Nanobody binding to glutaredoxin

The nanobody covers a patch of glutaredoxin where the start of a helix meets several loops, a surface that mixes proline, tyrosine and isoleucine side chains with arginines and exposed backbone. All structures and changes in binding described here come from a prediction model's assessment of each variant, not from measurement.

Target sequence: MPAIDIYTQPGCPYCIRAVRLLTQKGVPFNEINAPHGTPERAESTSRSGGRTTVPQIFIDNTPIGGCDDLMALERAGRLDTLLGKD

Starting nanobody: QVQLQESGGGLVQAGGSLRLSCAASGTDKKFLDEGWYRQAPGKERELVAGIFDDGETFYADSVKSRFTISRDNAKNTVYLQMNSLKPEDTAVYYCAAAKDPDTPIEYWGQGTQVTVSS

Co-folded model of the target and the binder:
């Protein structure tokens, strides 16, 4: 089972969309609350190589990007393999 | 210049209904997401409801089944139908929109007051 982390914040529409997709996939994931100005947001920024927005998704410590990047992997049919479902 | 104009707020008795409208102007480009936030006195602004460009909607748990968001693309207008209103729904309601998935909410209206009396 891959380790999946997603950094989010309250009131974030794209965070909601990304979490819905991961939930629909039925895989366990770790949702990390990272409002602006918190140590968790700084961690997300460092791990992503400088991206300051949320959501930020990591699979086995590999930066995937944000919601649009996650959705692009799904549209390309590549997300299930990354999640270990193939 | 993008502008969002809310209307439809006011005073209503508990159990009543209001419909908020948010008319957008100053752009030909479609928003990627649009929504409503609210802020009660002494509280942080919170997400109420939203709609994405593909029609997927989402709602805060506190308003689920009572509020409905919809969009009229021909009028560039987003609506929030609020039914079974409670005093806890009293807040300033803000229309919000974004054109870029990597950007926080870019555009906000000035807000419209909704007051629900018991």
């Amino acid at each position: 089972m891959p380790a999946i982390d997603i950094y989010t914040q309250p009131g974030c529409p794209y965070c909601i969309r990304a979490v819905r997709l991961l939930t629909q996939k039925g895989v366990p994931f770790n949702e990390i609350n990272a409002p602006h100005g918190t140590p968790e947001r700084a961690e997300s920024t460092s791990r992503s190589g400088g991206r300051t927005t949320v959501p930020q998704i990591f699979i086995d410590n590999t930066p995937i990007g944000g919601c649009d990047d996650l959705m692009a992997l799904e549209r390309a049919g590549r997300l299930d393999t990354l999640l270990g479902k193939d | 210049q993008v502008q969002l104009q809310e209307s439809g707020g006011g005073l209503v008795q508990a159990g009543g209904s209001l419909r908020l409208s948010c008319a957008a102007s100053g752009t030909d480009k479609k928003f990627l997401d649009e929504g409503w936030y609210r802020q009660a006195p002494g509280k942080e602004r919170e997400l109420v409801a939203g709609i994405f460009d593909d029609g997927e909607t989402f709602y805060a748990d506190s308003v689920k089944s009572r509020f409905t968001i919809s969009r009229d693309n021909a009028k560039n207008t987003v609506y929030l139908q609020m039914n079974s209103l409670k005093p806890e729904d009293t807040a300033v309601y803000y229309c919000a929109a974004a054109k870029d998935p990597d950007t926080p909410i870019e555009y906000w209206g000035q807000g419209t007051q909704v007051t629900v009396s018991s």

Residues are numbered sequentially along each chain, not by an antibody scheme. In the starting model, the binder's CDR2 lies along the target helix, with F52 and F58 on its nonpolar part and D54 and E56 beside its arginines. Binder framework residue Y37 hydrogen bonds to the backbone of target G11. Each variant is made from, and compared with, the best design so far, called the incumbent.

D33Y/F52L replaces the binder's D33 in CDR1, which rests on target Y14, and F52 in CDR2, which lies against target P13, Y14 and R17. Predicted binding is much weaker. The model cannot place this variant reliably, so there are no new contacts to read. Leucine may cover the helix less well than a flat ring, but either replacement could be responsible.

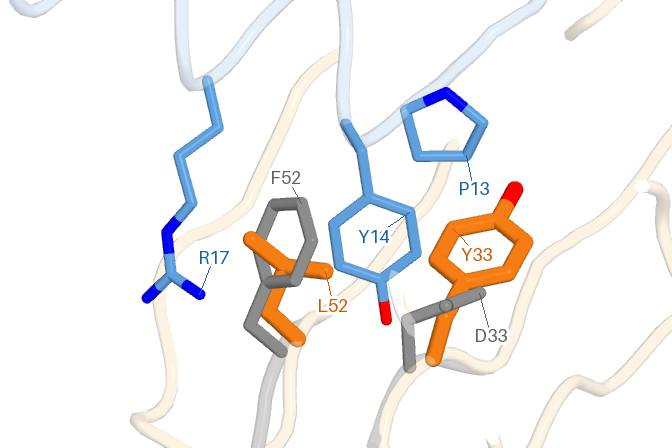
F52L and D33Y with target P13, Y14 and R17, showing old side chains in gray, new ones in orange and target residues in blue. Dashes in these pictures mark polar contacts in a single prediction; the discussion ignores those that don't recur across predictions.

F52I/D102W changes the same phenylalanine along with D102 in CDR3, which forms a salt bridge with target R51 while sitting near the like charge of target D68. The pair is predicted to impair binding severely. No dependable arrangement emerges; the missing ring and the bulk of tryptophan among charged residues are both plausible causes.

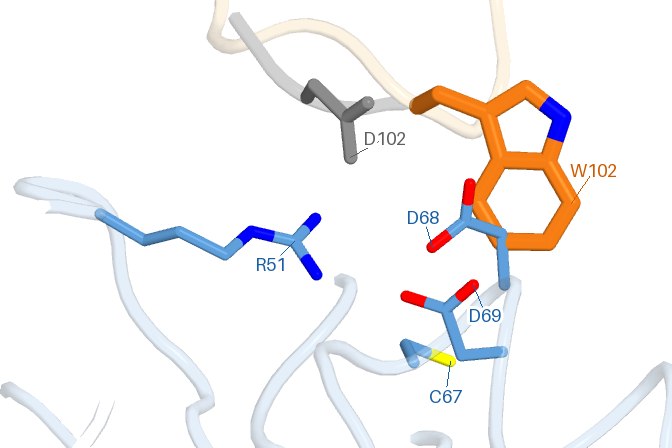
D102W with target R51, C67, D68 and D69, the variant superimposed on the earlier design's pose.

F52L/I105E combines leucine at the helix contact with a replacement of CDR3's I105, which only grazes target P13. Predicted binding is greatly reduced, and the binder's position is uncertain. Leucine has now fared poorly with different partners, which casts suspicion on the loss of F52.

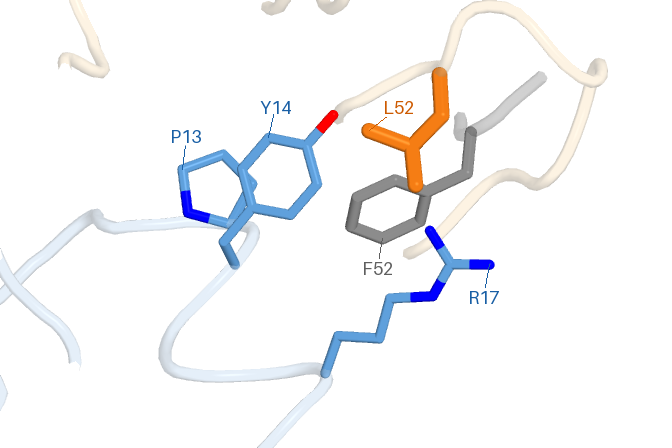
F52L beside target P13, Y14 and R17.

F52M/D102F puts a flexible chain in place of the ring on the helix, and a ring in place of the acid paired with target R51. Binding is predicted to be far weaker. Without a trustworthy structure, one can only infer that hydrophobicity alone may not suffice at position 52, or that position 102 prefers a polar residue.

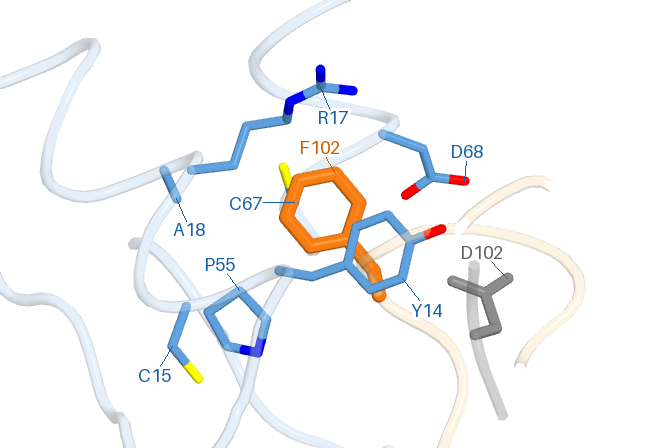
D102F overlaid on the earlier design's pose, with target residues including Y14, P55, C67 and D68.

F52Y/P101L adds a hydroxyl to the ring on the helix and replaces CDR3's P101, which sits against target Y14 and D68. Predicted binding is weaker, with no reliable placement. The drop is smaller than with the preceding nonaromatic replacements, perhaps because a ring remains, although the accompanying changes differ.

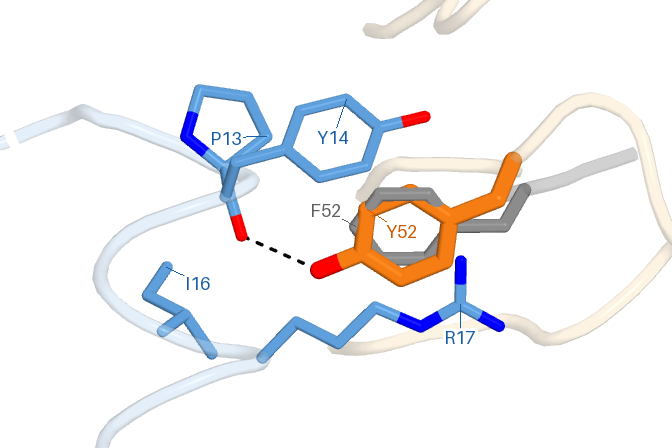
F52Y among target P13, Y14, I16 and R17.

T103D alters a CDR3 threonine that has no consistent contact with the target. Predicted binding is essentially unchanged, and the starting design remains the incumbent. The aspartate only brushes target T53, apparently finding no partner for its charge. Binder D102 is no longer close to target D68, with no evident benefit.

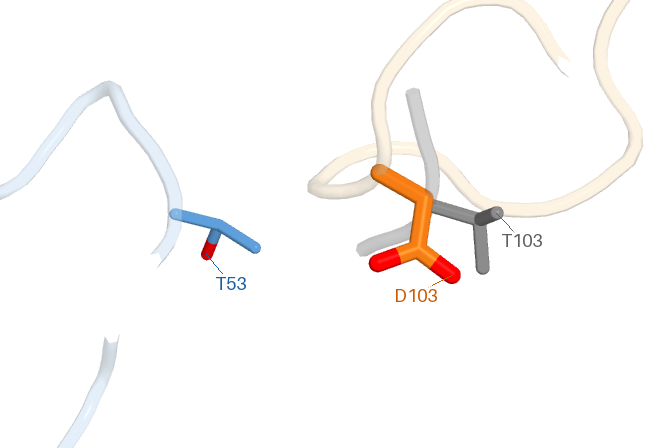
T103D next to target T53.

E56D/P101F shortens the CDR2 glutamate that forms salt bridges with target R17 and R20, and replaces the proline lying on target Y14 and D68. This variant is predicted to impair binding. Its structure is too uncertain to show why, though exchanging a compact, rigid proline for a large ring could disturb CDR3.

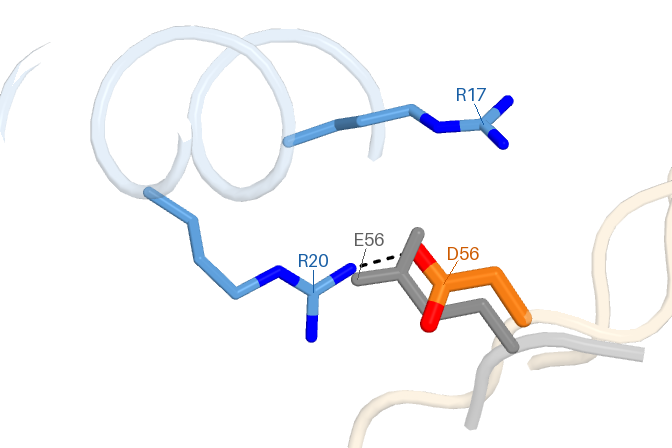
E56D with target R17 and R20.

E56D/P104D shortens the same arginine-bound glutamate and replaces CDR3's P104, which makes no lasting target contact. Predicted binding is stronger, and both replacements enter the incumbent. D56 keeps the salt bridges to target R17 and R20, while D104 hydrogen bonds to target Q9 and H36 and rests against the histidine. Binder D102 loses its bridge to target R51. The new polar contacts at 104 are the likeliest source of the gain, but neither replacement is tested alone.

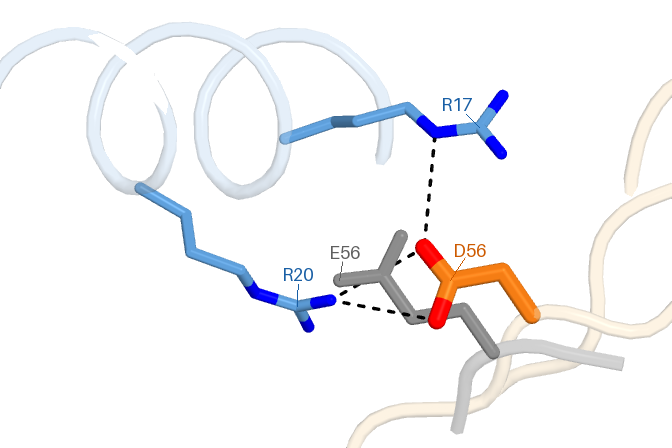
E56D alongside the target arginines R17 and R20.

D33W replaces the CDR1 aspartate, which in the incumbent lies against target P13 and Y14. On its own it is predicted to improve binding, and it is carried forward. Tryptophan touches the same residues, and its broad face probably suits their rings better than a carboxylate does. Elsewhere, binder D102 regains its bridge to target R51, and binder F58 leaves target P13.

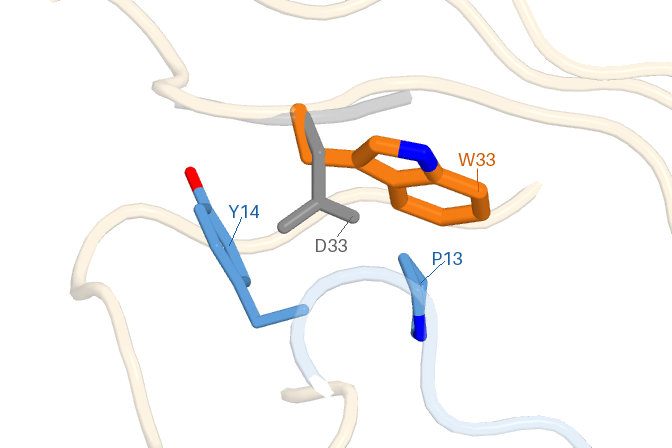
D33W with target P13 and Y14.

F52I/D102M removes the ring on target P13, Y14 and R17 together with D102, which now pairs with target R51, makes a backbone hydrogen bond with T53 and lies near the acidic D69. Predicted binding falls sharply. The model finds no convincing complex, suggesting that the earlier gains cannot make up for these changes.

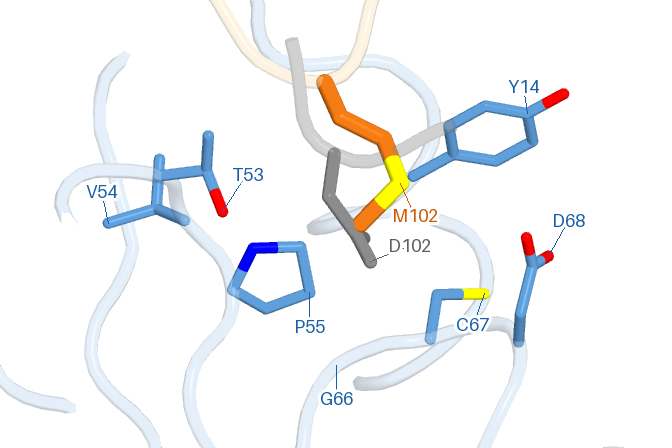
D102M among target residues including Y14, T53, V54 and D68.

F52P/D54A takes from CDR2 both the ring on the helix and an aspartate that forms a salt bridge with target R17. Predicted binding is reduced. The binder adopts a different orientation, with P52 against target P10 and A54 just reaching target G11. The old side chains probably help to hold CDR2 along the helix.

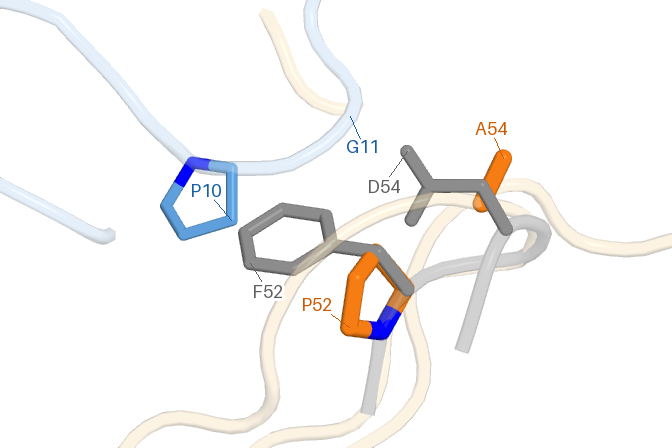
F52P and D54A with target P10 and G11, the old binder superimposed on the new pose.

L32K changes a CDR1 residue whose backbone hydrogen bonds to target Y14. It makes no appreciable difference to predicted binding and is not retained. Lysine keeps the bond, as expected for a contact that does not use the side chain.

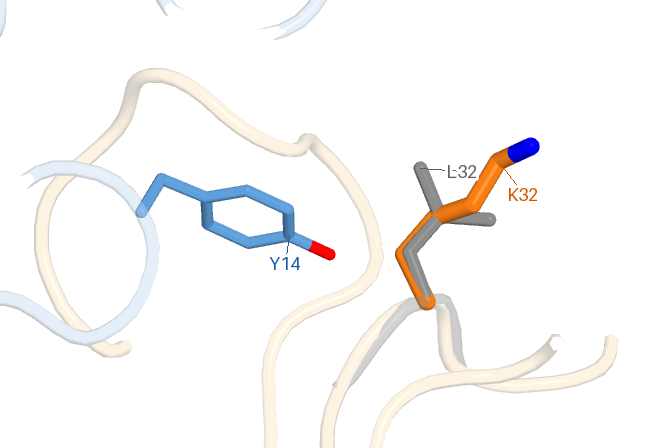
L32K beside target Y14.

F52I/P101R replaces the phenylalanine on target P13, Y14 and R17 and the proline on target Y14 and D68. The result is much weaker predicted binding. R101 keeps the proline's contacts and adds a salt bridge to D68, but I52 does not reach R17, and the binder shifts. Its F58 gains target R17 and R20 and its T103 bonds to target Q9, while its D102 loses target R51 and T53 and its I105 leaves target P13. The added contacts seem unable to repay the disruption of the original fit.

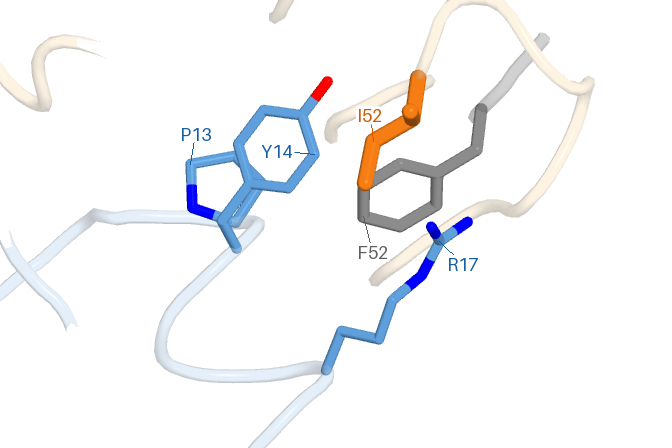
F52I with target P13, Y14 and R17.

D28V/A98L changes residues in CDR1 and CDR3, neither of which regularly touches the target. Predicted binding is improved, and this variant becomes the incumbent. V28 still makes no stable contact, whereas L98 reaches target P13 and Y14; binder D102 again loses target R51. Extra nonpolar packing by leucine is a reasonable explanation, though an indirect contribution from V28 cannot be excluded.

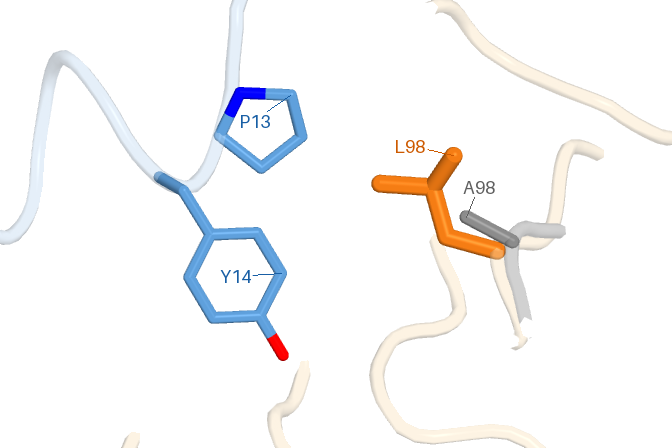
A98L with target P13 and Y14.

F58L/T103D replaces the CDR2 phenylalanine resting on target I16 and the CDR3 threonine that now brushes target T53. Together they are predicted to improve binding, and both are kept. L58 touches target P13 as well as I16. D103 forms a salt bridge with target R41, nestles against T53 and V54, and makes backbone-mediated hydrogen bonds with Q9 and V54. Binder D56 also settles against target R17, while binder L98 loses target Y14 and binder D102 loses its bond to target T53. T103D was neutral in the starting design, so the intervening replacements may have positioned CDR3 to use it, but its share cannot be separated from that of F58L.

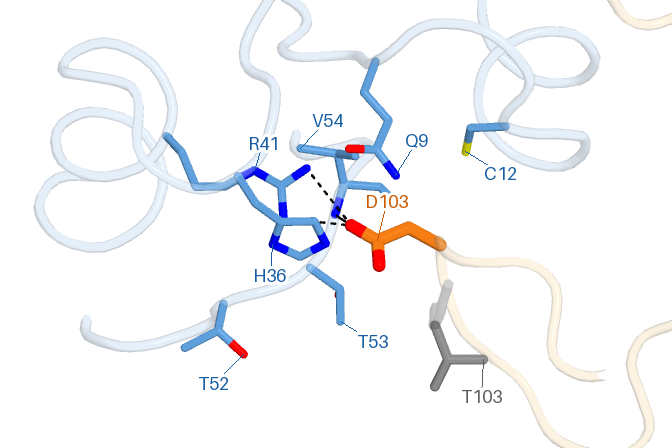
T103D among target residues including Q9, R41, T53 and V54.

L32K/P101S changes the CDR1 leucine, now only in glancing contact with target Y14, and the CDR3 proline, which no longer has a persistent target contact. Predicted binding stays about level, and the incumbent stands. K32 lies against target Y14, S101 grazes it, and binder L98 contacts target P13 and Y14 again. These added contacts do not explain the lack of change.

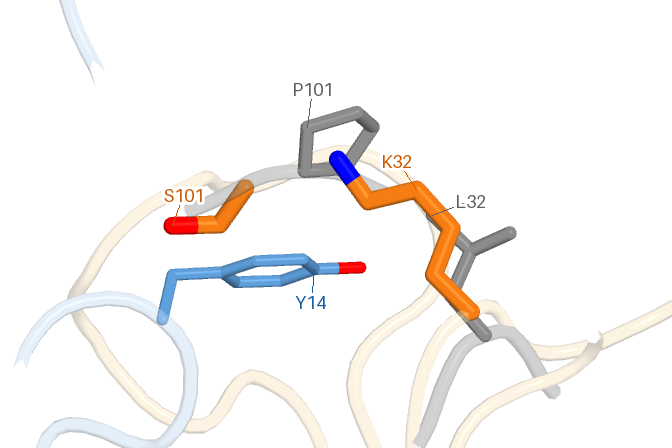
L32K and P101S with target Y14.

The best design overall carries D28V/D33W/E56D/F58L/A98L/T103D/P104D. Its predicted binding is much stronger than that of the starting nanobody, and its interface is modelled with confidence.

Final sequence: QVQLQESGGGLVQAGGSLRLSCAASGTVKKFLWEGWYRQAPGKERELVAGIFDDGDTLYADSVKSRFTISRDNAKNTVYLQMNSLKPEDTAVYYCAALKDPDDDIEYWGQGTQVTVSS

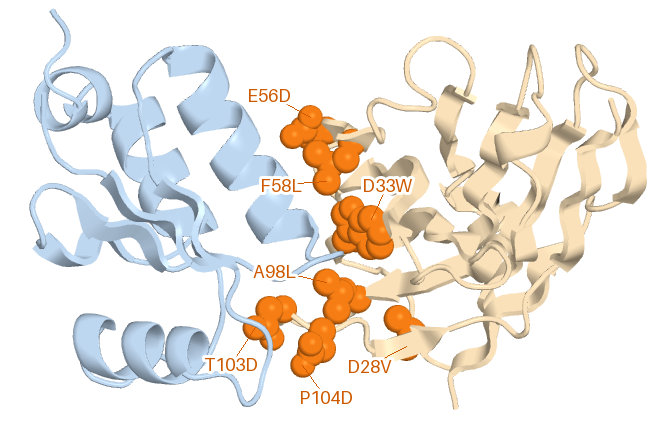
The whole final complex, with the target in pale blue, the binder in pale orange and side chains that differ from the start as orange spheres.

The predictions favor a binder that covers the target's P13, Y14 and I16 with nonpolar side chains. Phenylalanine at binder position 52 sits at the center, supported by tryptophan at 33, the only replacement predicted to help on its own, and by L58 and I105. Leucine at 98 belongs to a favorable pair, although its contacts come and go.

Around this core, the predictions favor acidic residues. Binder D54 pairs with target R17 and binder D56 with R17 and R20. In CDR3, D103 engages target R41 and the neighboring loops, and D104 bonds to target Q9 and H36. Hydrogen bonds from binder Y37 to the backbone of target G11, and from the backbone of binder T57 to target R20, are present in both the starting and final designs.

The main thing the predictions advise against is replacing F52: every variant that does so fares worse, although each also carries another change. Large hydrophobic residues at 102 and large side chains at 101 likewise appear only in variants with weaker predicted binding, with their own effects unresolved. Lysine at 32 and serine at 101 appear tolerated but bring no predicted gain.